Designing a minibinder against DinB

Our target is the bacterial damage-inducible protein DinB.

Target sequence: MTTANVTTENFITPETLLKHWQGHRGLTRRVIEAFPEKDLFEYSIGGMRTFAQIAMEIVDLTGPGAKGLATGDWGSGNLPHLSGVGMPVTKASLLEIWDDTTEQLNNYLPQITDYQKEIKAFGMYPGTVLSSLLYFIDNEIHHRGQGYVYLRGLGIEPPAFWDRA

Starting binder sequence: SDAESEQELYQLRMRMAFEVDDDVLLLPEGDPRLDGFVQELRDVGARYPDVAPLAQAVLDNFQARLEKARSWRRAQQ

Predicted complex (target, then binder):
């Protein structure tokens, strides 16, 4: 291989990034499914949020986040995890919202053409497209870990943390 | 203007999401950060009638979260 053939453009592809995040989202979806419906909306540890509230933060960052990364339009609409307005009240509706968000990610992530582009996420947080995308994935992983602790607190064995994709 | 008011409330909401997410339990009652967000939401709602209902919903939701955290903290004493 000559140095002319070694490029950084193939370090990670948009397809690989999308597959990576969707694998995490599939695991988070199974965590949501594992909660008894009442506990999903009522149980928490230590005065923290319920897992339904946590899942909606993930939704609110992923959908609007992917759109903003792809288009520069970060939106100005309602964020249900902050307002309470538009929060689902059943597991079925939460999973429907989750799946709609999965489709938004499928739509927007492939449109990203420059991962090093400097942006201001949600109009406030300077970074690159890549660093902001990684933050959104990290946020989901962190909060899914809270769901694991909640499930154990309920006496429920959570899905294997490595079993994603 | 509608665009200005929507953007100001949106930016405030995103700042809240990134700065006080799960951490309300760790902040003492009267912490300036918590009171600051409450006051900013009231100010946005007063300044911009077009977003006042949403600003009030955000405020009510935030205060409910604060009360849940404070109630838990009181139960530990």

Every structure and every effect on binding here is a computational call, based on how a model judges the interface, and none is measured.

We begin with the binder substitutions A17I, D21E and K68I. With the starting design as the reference, our best so far, predicted affinity decreases. I17 adds contact with target H81, and E21 forms a salt bridge with target R49 but approaches the like-charged E57. In the binder's fourth helix, isoleucine cannot make K68's hydrogen bonds to target S44 and the M48 backbone. That loss or the repulsion may outweigh the gains.

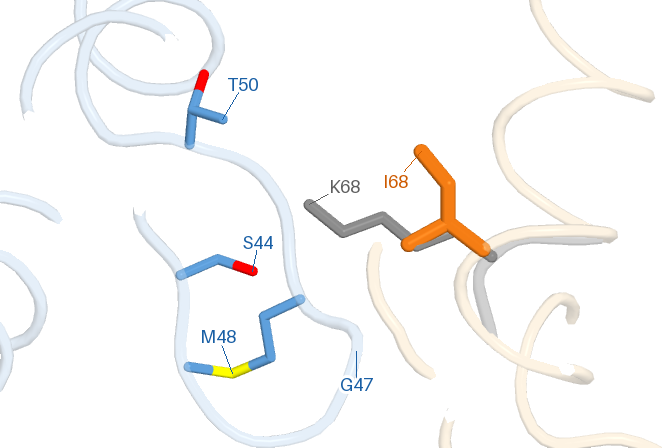
K68I beside target S44, G47 and M48, with the old side chain gray, the new one orange and target residues blue. These views use one predicted model apiece and draw its polar contacts as dashes; the text counts only contacts that most of the models share.

Next comes R15S, whose predicted binding parallels the reference. R15, in the binder's first helix, rests on target M124, while serine finds no lasting partner. That contact appears dispensable, but a tie leaves the reference in place.

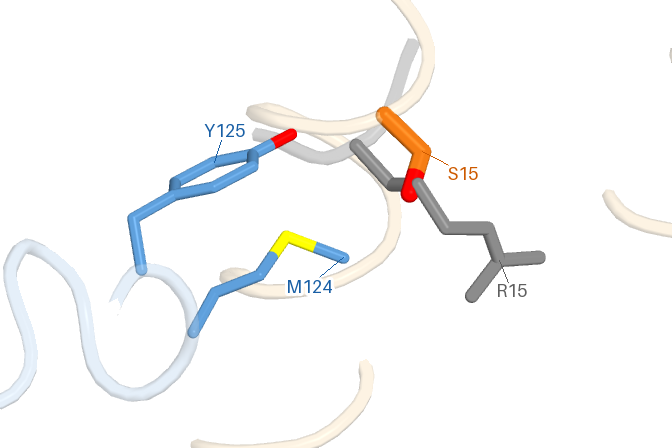
R15S beside target M124 and Y125.

The E6D variant is predicted to bind no differently from the reference. In the first helix, E6 only grazes target S76, and the shorter aspartate settles against it to no evident benefit.

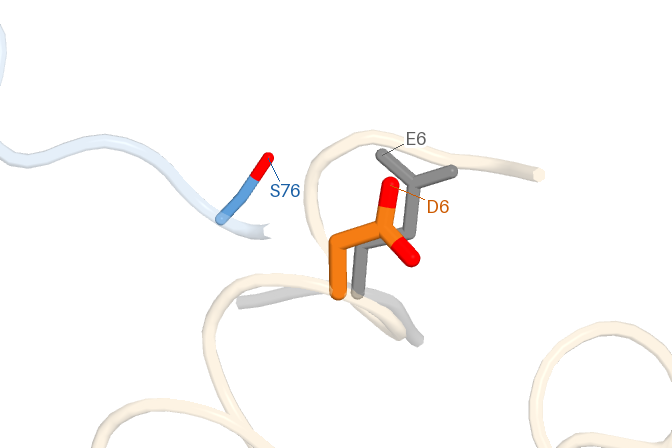
E6D beside target S76.

Now take A57L, V58I and W72N, all in the fourth helix. The bottom line is poorer predicted binding. L57 remains at the fringe, I58 moves from target S83 to L82, and N72 covers only G47 where tryptophan covered target G46 and G47. Glycines expose backbone that suits a flat ring, so losing the ring may matter, although the whole binder also shifts.

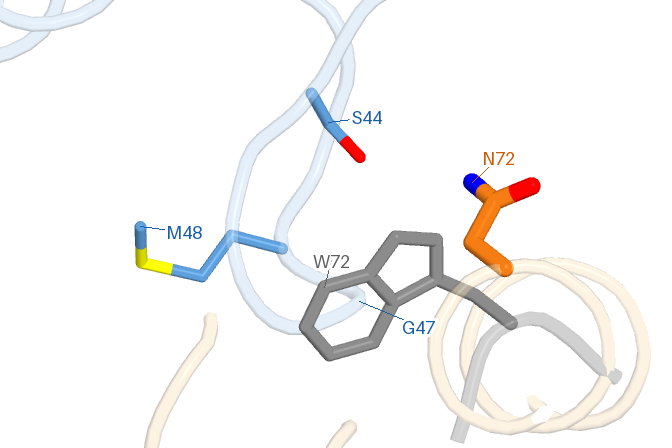
W72N near target S44, G47 and M48, with the old binder laid onto the new pose.

Once Y10W is introduced, the modelled interaction keeps about the same strength. This first-helix position gives up its hydrogen bond to the target's W74 backbone, but lies against W74 and G75 and still reaches L79 and F122. Aromatic packing may count for more here than the hydroxyl.

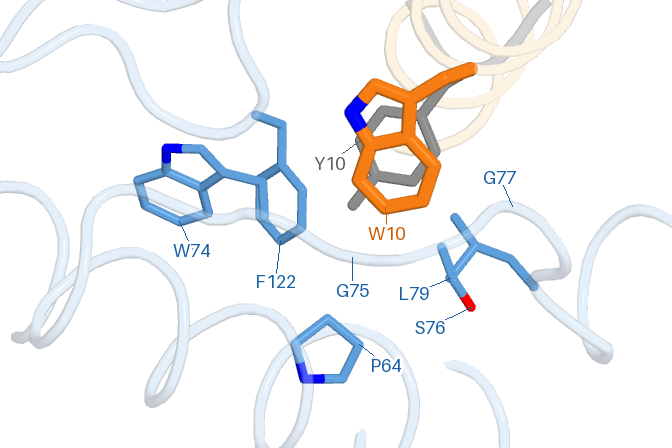
Y10W among target W74, G75, L79 and F122.

We compare E6A with the reference, and its predicted binding is judged equivalent. Alanine drops the faint contact with target S76. Together with E6D, this suggests that position 6 contributes little.

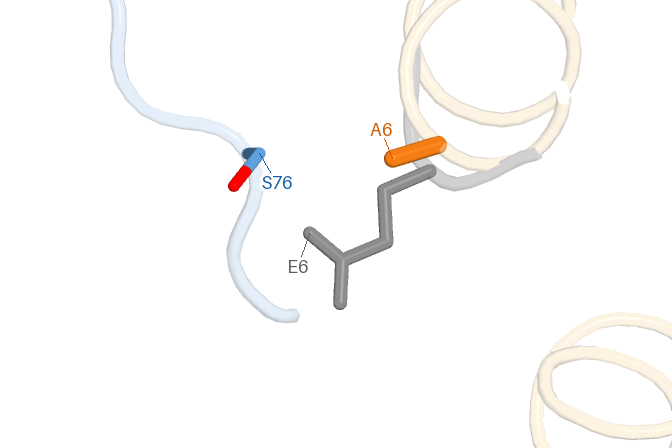
E6A beside target S76.

Following R15Y, predicted affinity is maintained. Tyrosine leans on target M124 as arginine did, and its backbone adds a hydrogen bond to target Y125. Three very different side chains now appear interchangeable here.

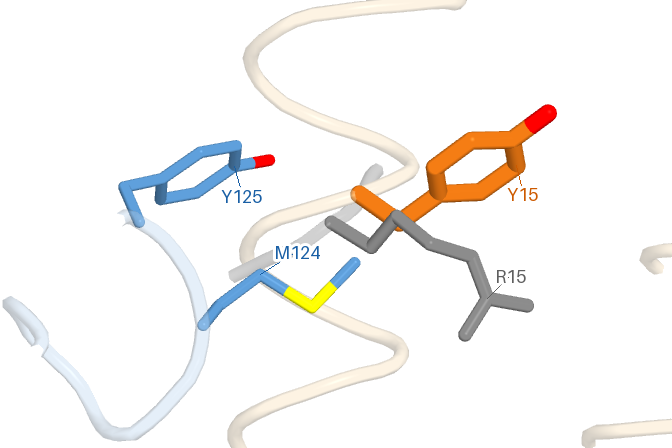
R15Y beside target M124 and Y125.

The variant with Q7Y, L54T and V58M underperforms the reference in predicted binding. Position 7 has no stable contact before or after, and M58 meets target S83 as valine did. The smaller T54, however, loses leucine's packing against target N78, and binder Y10 slips off target L79. The loss at 54 is a plausible cause, though it is not tested alone.

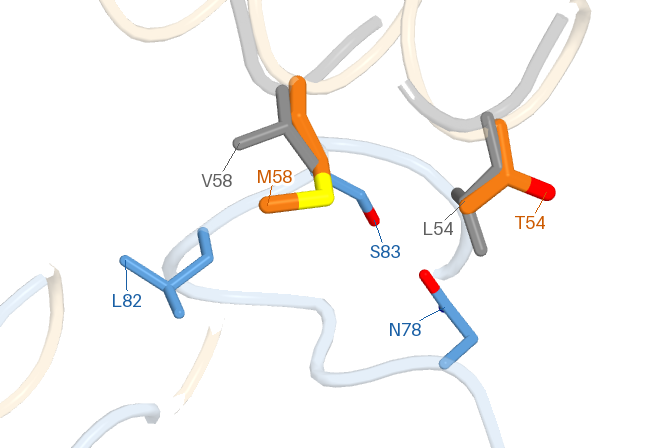
V58M and L54T near target N78, L82 and S83.

With Y10T, F18W and W72Q, we have a weaker predicted binder than the reference. Threonine only brushes the surface that Y10 covered. W18 reaches target Y135 as well as Y125, and Q72 hydrogen-bonds to target S44 and the G47 backbone, while binder K68 loses its own hydrogen bonds. The new contacts apparently fail to repay the lost ones.

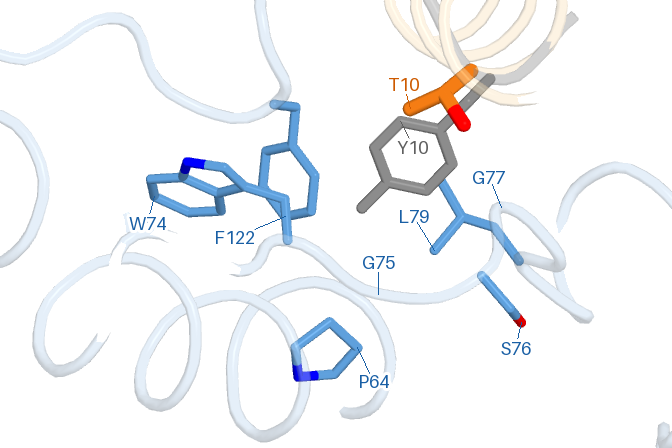
Y10T among target W74, S76, G77, L79 and F122.

The bottom line on E6L, F18N and A57D is far poorer predicted binding. The model cannot place this binder reliably, so we have no new contacts to read. Position 6 has been tolerant, which points toward the removal of F18's ring from target Y125, or the new charge near target S83 and V85.

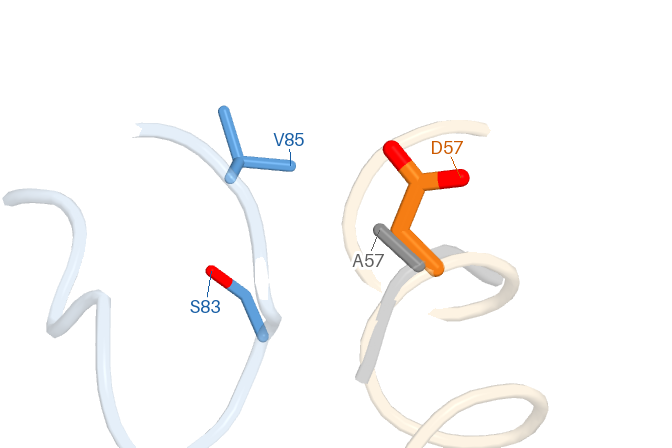
A57D near target S83 and V85, with the variant laid onto the earlier design's pose.

Once L54Y, K68A and W72F are introduced, the predicted interaction weakens. Y54 keeps target N78 and adds S83 and a hydrogen bond to the L79 backbone, while F72 still covers target G46 and G47. Alanine loses everything K68 touched, making it the likeliest culprit.

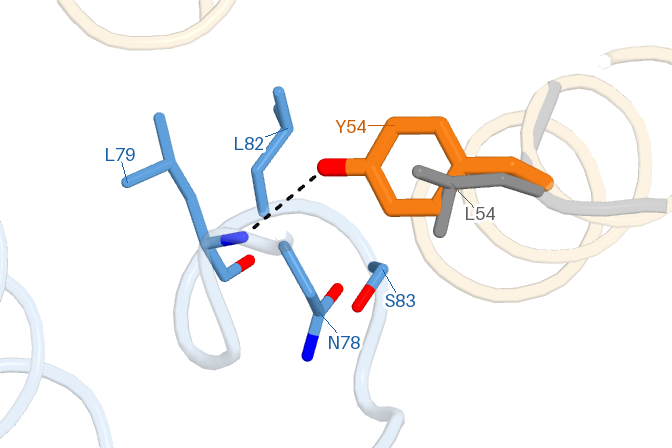
L54Y beside target N78, L79 and S83.

We set Y10W, F18Q and L54Q against the reference, and predicted binding is judged far worse. Again no dependable placement emerges. Y10W was neutral alone, so suspicion falls on the glutamines, which replace hydrophobic side chains that lay against target Y125 and N78.

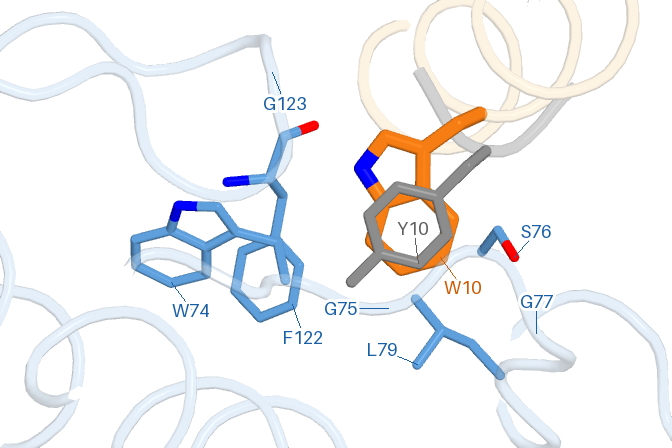
Y10W near target W74, L79 and F122.

Following N61D alone, predicted affinity falls sharply. In the fourth helix, N61 hydrogen-bonds to the backbone of target H81 and L82 and sits against L82 and S83. Aspartate has nearly the same shape, but is charged and cannot donate a hydrogen bond. With no trustworthy complex to inspect, we can only infer that this site resists a carboxylate.

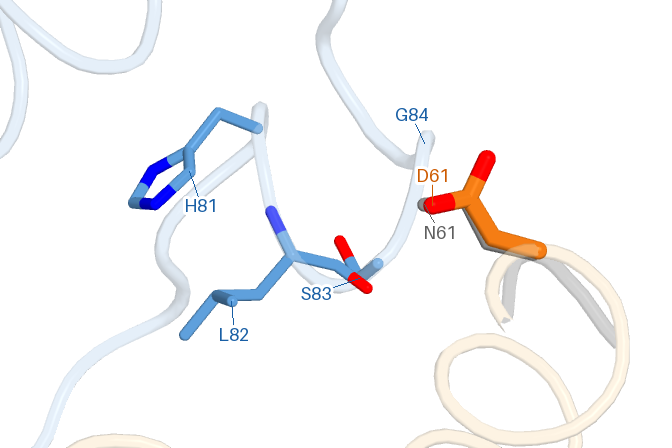
N61D beside target H81, L82 and S83.

The N61E variant's predicted binding also falls far short of the reference, and its position on the target is just as uncertain. Extra reach does not rescue the acid, which supports the idea that negative charge is the trouble.

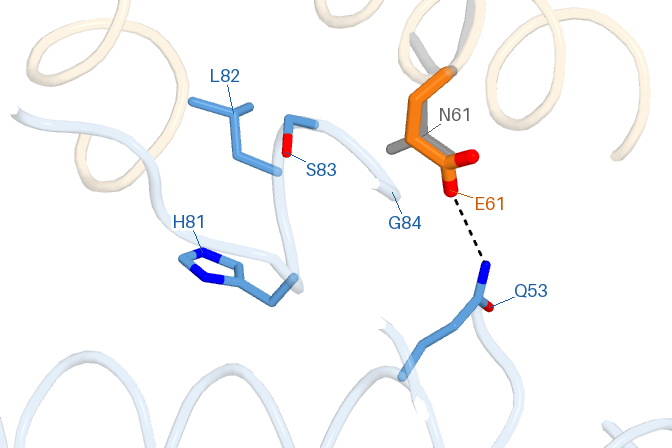
N61E near target Q53, H81, L82 and S83.

The variant with R13E, D22S and N61V is a stronger predicted binder than the reference. In the first helix, E13 trades arginine's hydrogen bond to the target's G77 backbone for one to L79, and packs there too. In the second helix, S22 gives up a salt bridge with target R49. V61 loses asparagine's hydrogen bonds but stays against target L82 and S83, so uncharged packing seems sufficient there. Elsewhere, binder E19 and R65 gain hydrogen bonds to target Y125 and the H81 backbone, respectively. We cannot single out one substitution, and all three enter the new reference.

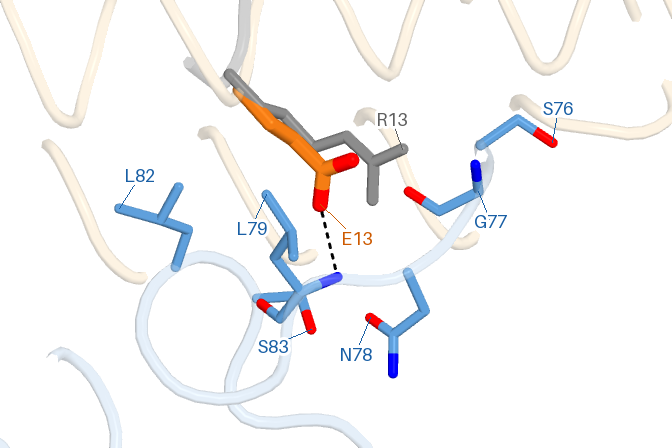
R13E beside target G77, L79 and L82.

The bottom line on R65W is improved predicted binding. In the fourth helix, R65 hydrogen-bonds to the target's H81 backbone but holds a positive charge close to target R49. Tryptophan gives up that bond and lies against target R49, H81 and L82. This substitution earns the credit alone, probably by relieving repulsion and broadening the packing, and we carry it forward.

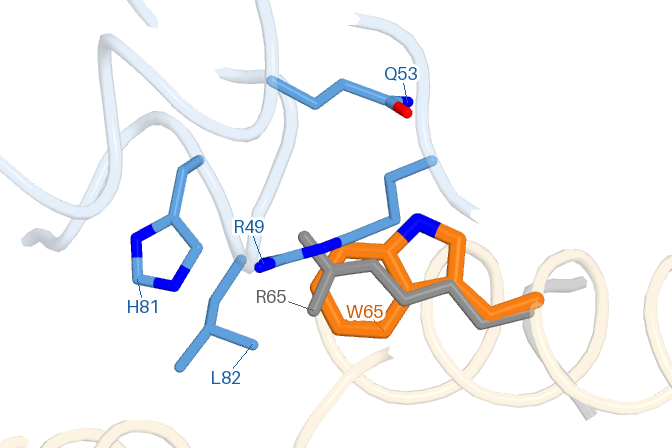
R65W among target R49, H81 and L82.

Once Y10F, E13Q and S22D are introduced, the predicted interaction strengthens. F10 loses the hydroxyl's hydrogen bond, keeps its place along target W74 to G77, and adds F122. E13 by now only packs against target L79 and L82, whereas Q13, whose amide can both donate and accept, also hydrogen-bonds to the G77 and L79 backbone. Restoring D22 recovers the salt bridge with target R49, along with hydrogen bonds to its backbone and to target Q146. Any of these may contribute, and we keep all three.

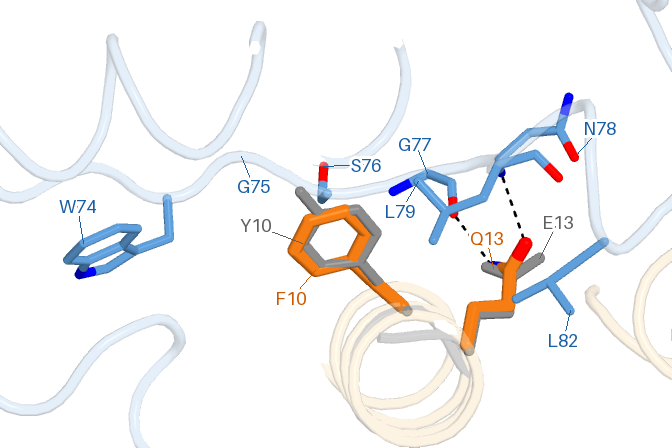
Y10F and E13Q along target W74 to L79 and L82.

That step gives us the best design overall, predicted to bind far better than the start, with a confidently modelled interface. Its net substitutions are Y10F, R13Q, N61V and R65W.

Final binder sequence: SDAESEQELFQLQMRMAFEVDDDVLLLPEGDPRLDGFVQELRDVGARYPDVAPLAQAVLDVFQAWLEKARSWRRAQQ

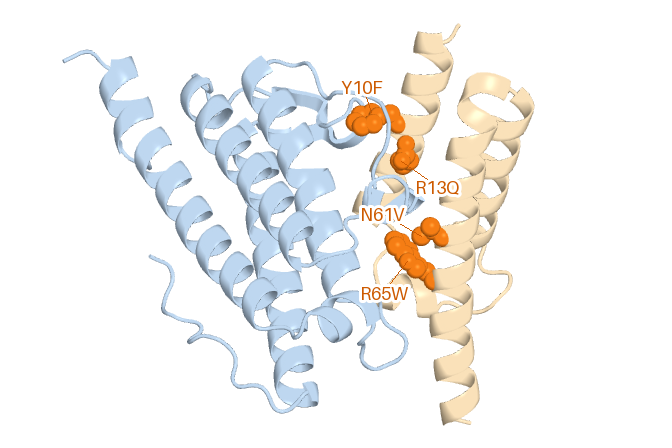
The final complex, with the target pale blue, the binder pale orange and side chains that differ from the start as orange spheres.

So what does DinB want from a binder? On the first helix, the predictions favor an aromatic ring at 10 against target W74 to G77 and F122, and a side chain at 13, such as glutamine, that can hydrogen-bond to the target's loop backbone. Binder M14, never varied, and F18 supply hydrophobic packing around target F122, M124 and Y125. Aspartate at 22 complements target R49, though one improved design does without it. Positions 6 and 15 tolerate everything tried.

On the fourth helix, the predictions favor a small, uncharged residue at 61 against target L82 and S83, and tryptophan over arginine at 65 beside target R49. They also lean toward keeping leucine at 54, lysine at 68 for its bonds to target S44 and M48, and a ring at 72 over target G46 and G47. The clearest thing to avoid is an acid at 61. Polar replacements at 18 or 54, a small residue at 10 and removal of K68 also look unfavorable, though we see these only in combination with other substitutions.